Mutating a minibinder against an HTH CENPB-type domain

How does a small helical protein cover a surface where bulky aromatic rings sit among long, charged side chains? It has to fit against the rings while offering the charges something in exchange for the water they lose. That was the problem at this site on an HTH CENPB-type domain-containing protein from Pleosporales, whose sequence here may represent a single domain. All structures and binding changes below were computed by a model that judged predicted interfaces, and none was measured.

Target sequence: MGAEYIAGYNRIPLSEAVRIAQNSESGVDHRLATFLESKLGEVWSKLQTQPNYILPPDEFALINYYRSRFGNNEIITKAIKRFWDNHRGSR

Starting binder: SSVRVSRLYVWLQSYADMARDPELLRELAEDSTEEDIRKFIRNLRAEIDELFEEARDEFESEEEFEELAREMRATLRAMLIALLEEKNR

Predicted complex (target, then binder):
Amino acid sequence: MGAEYIAGYNRIPLSEAVRIAQNSESGVDHRLATFLESKLGEVWSKLQTQPNYILPPDEFALINYYRSRFGNNEIITKAIKRFWDNHRGSR
Amino acid sequence: SSVRVSRLYVWLQSYADMARDPELLRELAEDSTEEDIRKFIRNLRAEIDELFEEARDEFESEEEFEELAREMRATLRAMLIALLEEKNR
């Protein structure tokens, strides 16, 4: 219970995990980094296979975290633009 | 800590980072008119204001709520200004 609870980044909302990483002044914990990279891989797969995929808010936050630390690219930019355009429409 | 409050802090950082990225902003502005950009920011601000109200009682204090809300409004204004600058460049 204790070890699983402490190790359980997959048991908290993705937005909380991203916030922890954002606040890691001295470097991101290895287990947290592995968790976020796994989540990024899931999002990346959806972006590559679903041309009109709209990022949910938590995945938008994850993508922006990645972009700010590791750089932008065309796929990430287009995904952000689709998220942006979705908020402007008939809402 | 609260998921709603954490989401607001993460969104603040996300938009602040975007506001400092001219290449991204240029891409976002490329196919949009100035009115489209102003409408985007207006709609986003309204959605975020609703999220703040949903989370109001989950902040540790009214001071924390007011400070974060002020920072978010300033960040969205900075993003609007930066988008318009890239549109008119």

In the starting model, binder helix 1 ran past target Arg19, Phe60 and Asn64, while helices 2, 3 and 4 gathered around target Trp84. Each round mutated the running best binder.

1. Arg7→Gln + Tyr9→Lys came out behind the starting design in the prediction. In binder helix 1, Arg7 had formed a salt bridge with target Asp58, and Tyr9 had rested against target Arg19. The mutant could not be placed reliably. Losing a charge pair and putting lysine near arginine were both plausible costs, and neither mutation was kept.

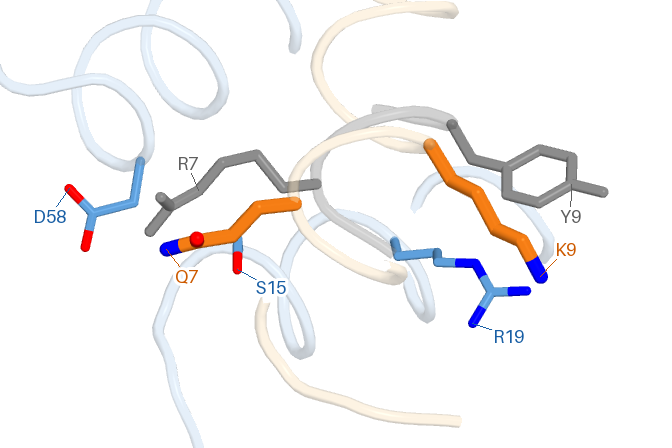
Arg7→Gln + Tyr9→Lys near target Ser15, Arg19 and Asp58, with old side chains gray, new ones orange and target residues blue. Throughout, dashed lines are the polar contacts of just the one model drawn; a bond that most other predictions lack is treated as absent in the text.

2. Leu12→Lys + Asp36→Glu improved the modelled interface and became the running best. Position 12, in helix 1, had no lasting target contact either way. In helix 3, Asp36 had grazed target Arg88, whereas Glu36 found no regular partner. Binder Val10 gained contact with target Gln22, but the mutated residues' own contacts did not explain the gain.

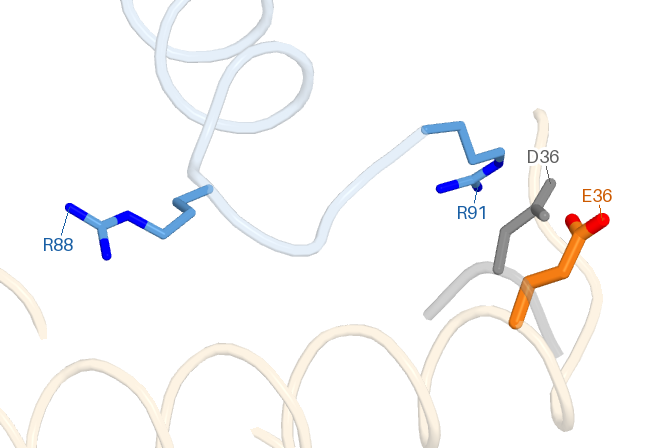
Asp36→Glu with target Arg88 and Arg91.

3. Ser6→Thr was expected to give a weaker binder and was dropped. Ser6, in helix 1, had touched target Glu16 and hydrogen-bonded to target Arg19. Threonine touched both, plus target Ser15, but lacked the hydrogen bond. In this design, the extra methyl group's packing may not have repaid that loss.

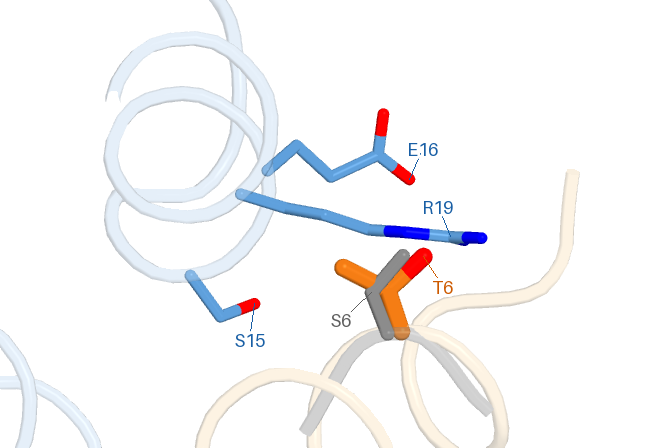
Ser6→Thr with target Ser15, Glu16 and Arg19.

4. With Trp11→Arg + Glu36→Asp, the modelled interface deteriorated. Trp11 in helix 1 had lain against target Pro57 and Phe83, while arginine only brushed target Pro57 and His87. Position 36 remained unengaged, and binder Val10 lost target Gln22. A flexible cation probably suited that nonpolar patch less than an indole, though the reversion at 36 may also have mattered.

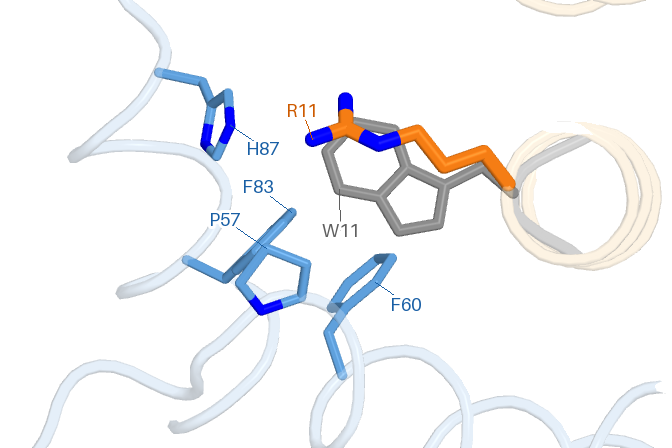
Trp11→Arg among target Pro57, Phe60, Phe83 and His87.

5. Lys39→Arg + Phe40→Ile, both in helix 3, came out far ahead in the prediction and were carried forward. Phe40 had contacted only target Trp84, but Ile40 also reached target His87 and Arg88, which Arg39 lightly touched where Lys39 had no stable contact. Binder Glu36 now formed a salt bridge with target Arg88, and binder Asn43 hydrogen-bonded to the backbone of target His87. Binder Asp17 lost its hydrogen bond to target Ser68, and binder Met18 lost target Trp84. The smaller isoleucine may have let helix 3 settle closer.

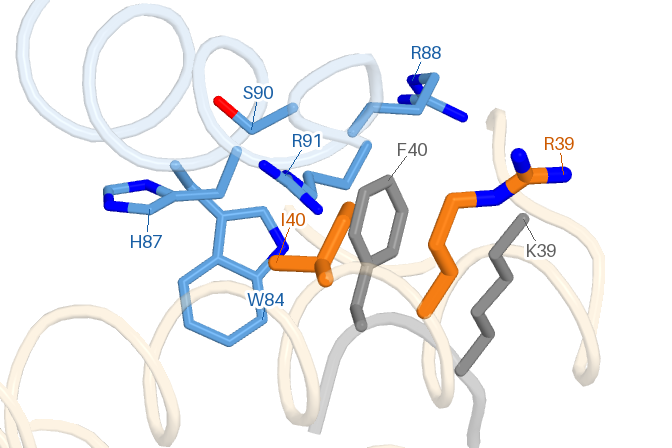
Lys39→Arg + Phe40→Ile near target Trp84, His87, Arg88 and Arg91.

6. Met18→Tyr + Ile40→Tyr fell far behind in the prediction. Met18 in helix 1 had leaned on target Phe60, and Ile40 on target Trp84, His87 and Arg88. No dependable bound arrangement emerged for the mutant. The rigid rings may have crowded the target's aromatic surface, but their separate effects were unknown.

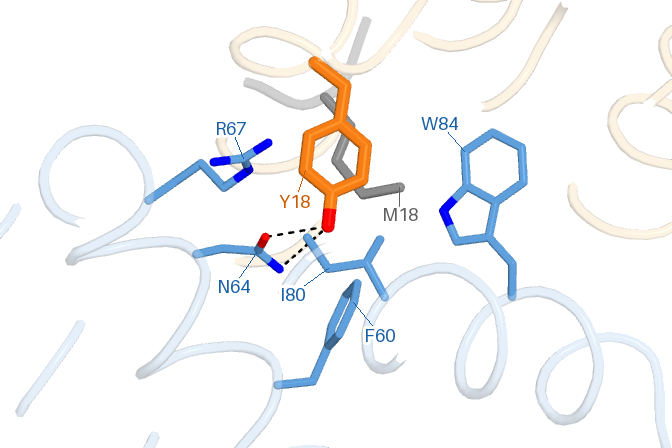
Met18→Tyr among target Phe60, Asn64, Arg67, Ile80 and Trp84.

7. Glu58→Asp left the prediction essentially level, and the running best stood. This position in binder helix 3 made no persistent target contact with either residue, so shortening the side chain while keeping its charge presumably disturbed little.

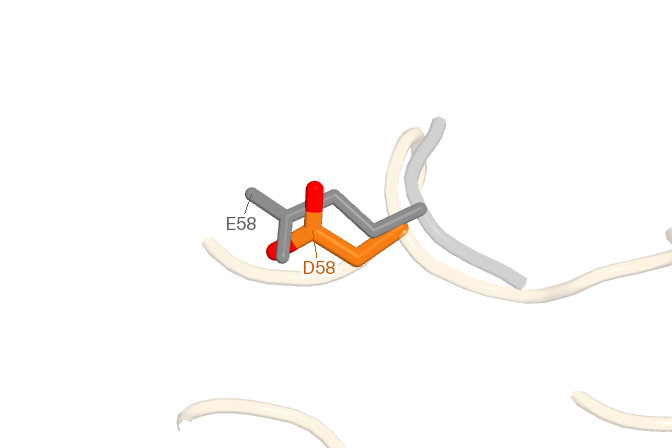
Binder Glu58→Asp, with no target residue close enough to draw.

8. A weaker binder was expected from Ser6→Glu + Gln13→Glu, both in helix 1. Glu6 formed a salt bridge with target Arg19 in place of serine's hydrogen bond, but lost target Glu16. Position 13 kept touching target Gln22, while binder Trp11 lost target Phe83. Added negative charge near target Glu16, or the cost of taking carboxylates out of water, might have outweighed the new charge pair.

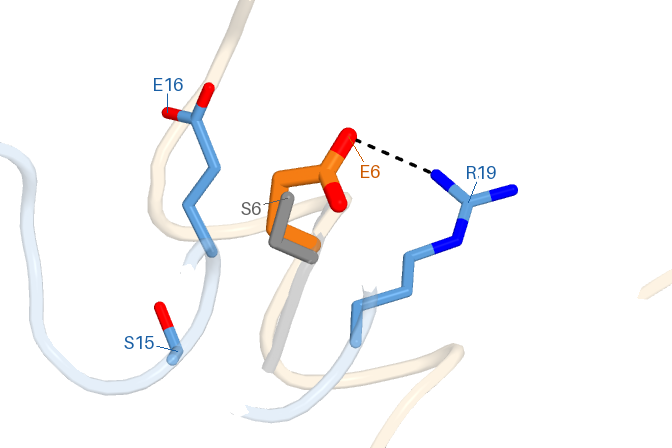
Ser6→Glu beside target Ser15, Glu16 and Arg19.

9. Asp17→Tyr came out behind in the prediction. Asp17, late in helix 1, had touched target Ser68, and the ring spread across target Asn64, Tyr65 and Ser68. Wider coverage did not explain the decline, although a small acid may have been better suited to the neighborhood of target Arg67 and Arg69.

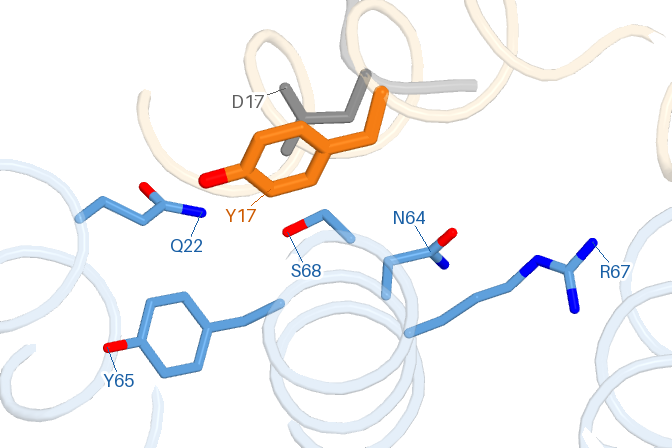
Asp17→Tyr near target Asn64, Tyr65, Arg67 and Ser68.

10. Ser6→Thr, now on the design carrying Arg39 and Ile40, improved the modelled interface and was kept. Threonine again touched target Ser15, Glu16 and Arg19, but this time a hydrogen bond to Glu16 replaced the one to Arg19. Backbone-involving hydrogen bonds also linked binder Val10 to target Gln22 and binder Arg39 to target Arg88, while binder Val10 and Trp11 lost target Ala61 and Phe83, respectively. The new bonds may explain why the outcome differed from round 3.

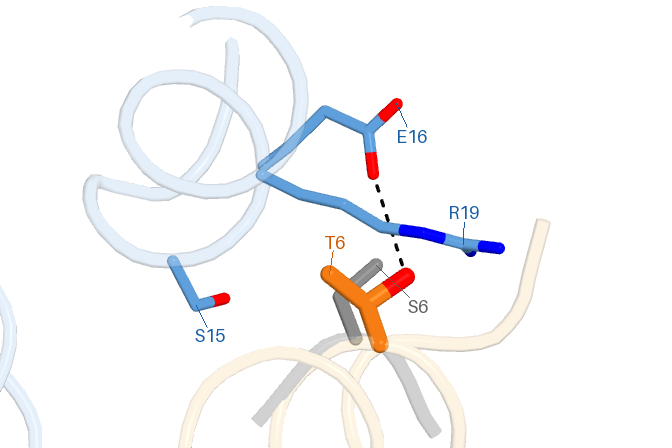
Ser6→Thr beside target Ser15, Glu16 and Arg19.

11. Tyr15→Met + Asp21→Glu was expected to bind more weakly. Position 15 in helix 1 still met target Phe60. In the following loop, Glu21 kept the salt bridge to target Arg67 but lost aspartate's hydrogen bond to target Asn72. Binder Trp11 and Met18 gained contacts, whereas binder Ser14 lost target Phe60 and its backbone hydrogen bond to target Asn64. Either the longer acid or the missing ring could have shifted helix 1.

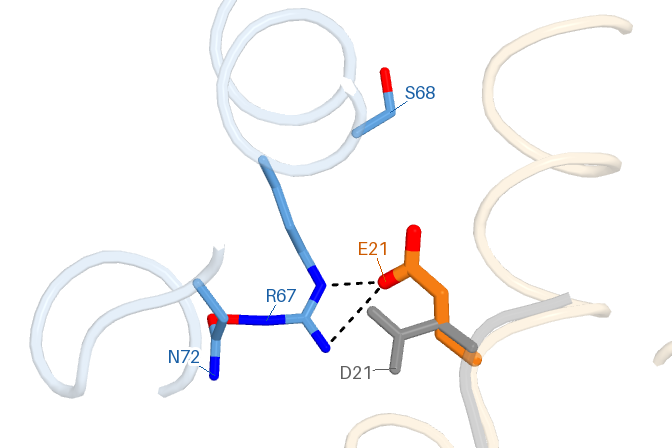
Asp21→Glu with target Arg67, Ser68 and Asn72.

12. The modelled interface deteriorated sharply with Ile40→Phe + Asp49→Glu. Phe40 retained target Trp84, His87 and Arg88, and position 49, also in helix 3, stayed unengaged. Despite some added contacts along helix 1, the hydrogen bonds from binder Ser14 to target Asn64 and binder Arg39 to target Arg88 disappeared. With rounds 5 and 6, this suggested that a ring at 40 seated the binder less well, though that position never changed alone.

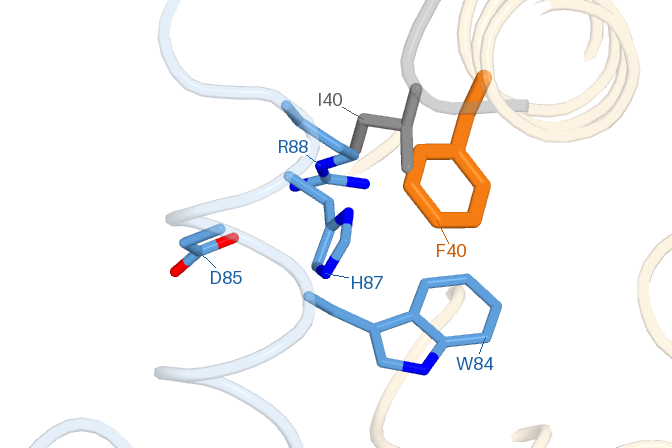
Ile40→Phe beside target Trp84, Asp85, His87 and Arg88.

13. Met18→Phe was expected to make a much weaker binder. Methionine had spanned target Phe60 and Trp84, while phenylalanine met target Ile80 and Trp84. Binder Val10, Ser14 and Asp21 also lost interactions with target Gln22, Phe60 and Asn72, respectively. A flexible thioether probably fitted between the target's rings better than another ring could, consistent with the tyrosine in round 6.

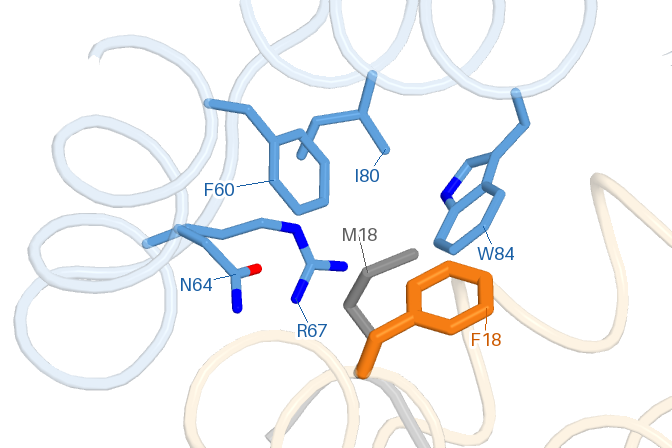
Met18→Phe among target Phe60, Asn64, Arg67, Ile80 and Trp84.

14. Asp21→Trp + Glu36→Gln landed far behind in the prediction. Trp21 touched target Arg67, Asn72, Ile76, Thr77 and Ile80, but gave up aspartate's salt bridge and hydrogen bond. Gln36 reduced the salt bridge with target Arg88 to a hydrogen bond, and helix 1 lost contacts too. The broad indole apparently could not compensate for removing the acids facing these arginines.

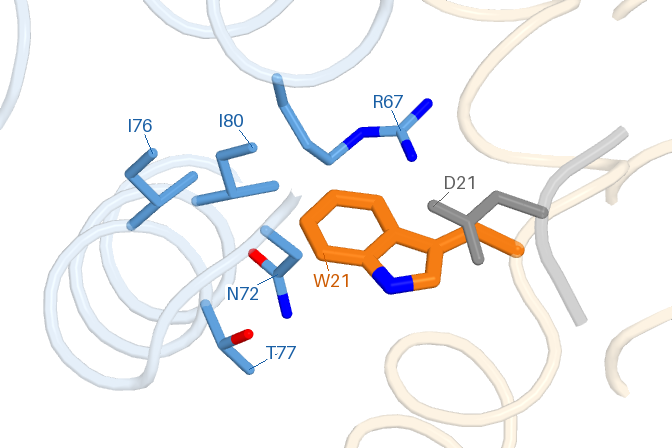
Asp21→Trp with target Arg67, Asn72, Ile76, Thr77 and Ile80.

15. Tyr9→Trp + Asp21→Trp made the modelled interface deteriorate greatly. Trp9 lay against target Arg19 as tyrosine had. Trp21 touched only target Asn72, without aspartate's hydrogen bond or its bridge to target Arg67. A new salt bridge from binder Glu27 to target Lys81 did not rescue the design. Since Glu36 was intact here, suspicion fell more heavily on position 21.

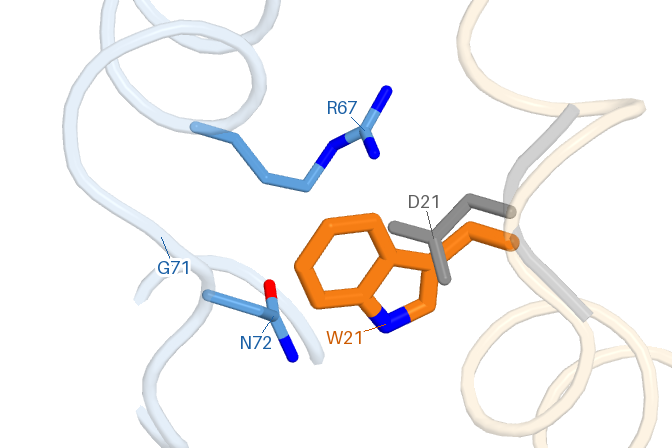
Asp21→Trp near target Arg67, Gly71 and Asn72.

16. A far weaker binder was expected from Arg7→Pro + Glu36→Pro. The original residues had formed salt bridges with target Asp58 and Arg88, respectively, and the mutant's placement was too uncertain to read contacts from. Proline has neither a charge nor a backbone amide hydrogen, so it probably disturbed helices 1 and 3 besides removing those bridges.

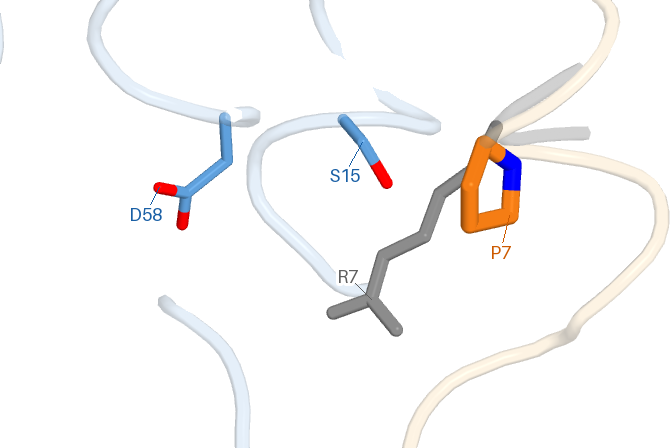
Arg7→Pro with target Ser15 and Asp58.

17. Leu83→Met came out roughly even in the prediction and was not adopted. Both side chains reached target Trp84 from binder helix 4. Binder Leu28 gained a backbone hydrogen bond to target Lys81, while binder Asp21 lost its bond to target Asn72 and binder Leu24 lost target Ile80. Either nonpolar residue seemed adequate.

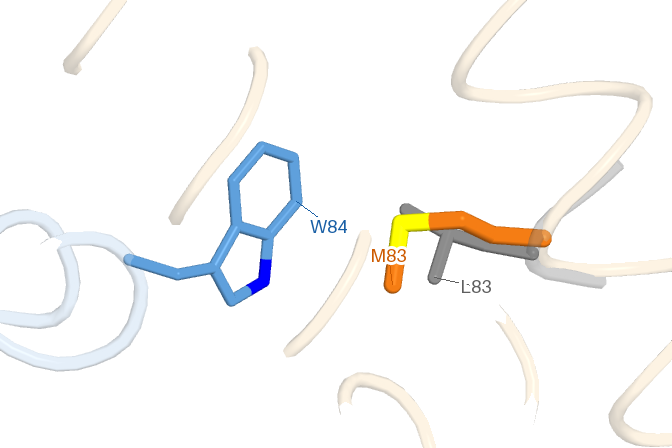
Binder Leu83→Met against target Trp84.

The overall best was the round 10 design, carrying Ser6→Thr + Leu12→Lys + Asp36→Glu + Lys39→Arg + Phe40→Ile. It came out far ahead of the start in the prediction, with a confidently modelled interface.

Final binder: SSVRVTRLYVWKQSYADMARDPELLRELAEDSTEEEIRRIIRNLRAEIDELFEEARDEFESEEEFEELAREMRATLRAMLIALLEEKNR

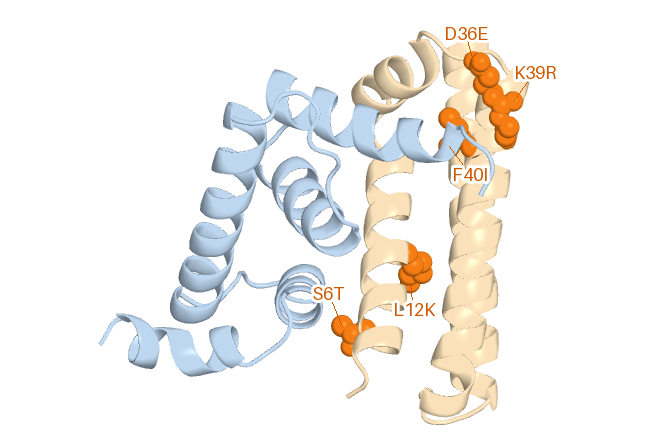
The whole final complex, with the target pale blue, the binder pale orange and side chains that differ from the start as orange spheres.

So what did this target want? Around target Phe60, Trp84 and His87, the predictions favored nonpolar side chains without rings: flexible Met18 and compact Ile40 on the binder, supported by Leu28, Ile41, Leu44, Met79 and either leucine or methionine at 83. The binder's own rings, Tyr9, Trp11 and Tyr15, stayed against target Arg19, Pro57 and Phe60, respectively.

Around that core, the predictions favored complementary charges: binder Arg7 with target Asp58, and binder Asp17, Asp21 and Glu36 with target Arg69, Arg67 and Arg88, respectively. Binder Arg39 and Asn43 supplied hydrogen bonds to the target's backbone. Binder position 6 suited a small hydroxyl residue, with threonine preferred only in the design where it made a hydrogen bond.

The predictions argued against rings at binder positions 17, 18, 21 and 40, prolines in the contacting helices, and removal of paired charges, although only the rings at 17 and 18 were tested alone. They generally favored a close fit that preserved polar partners over a larger side chain that touched more of the target.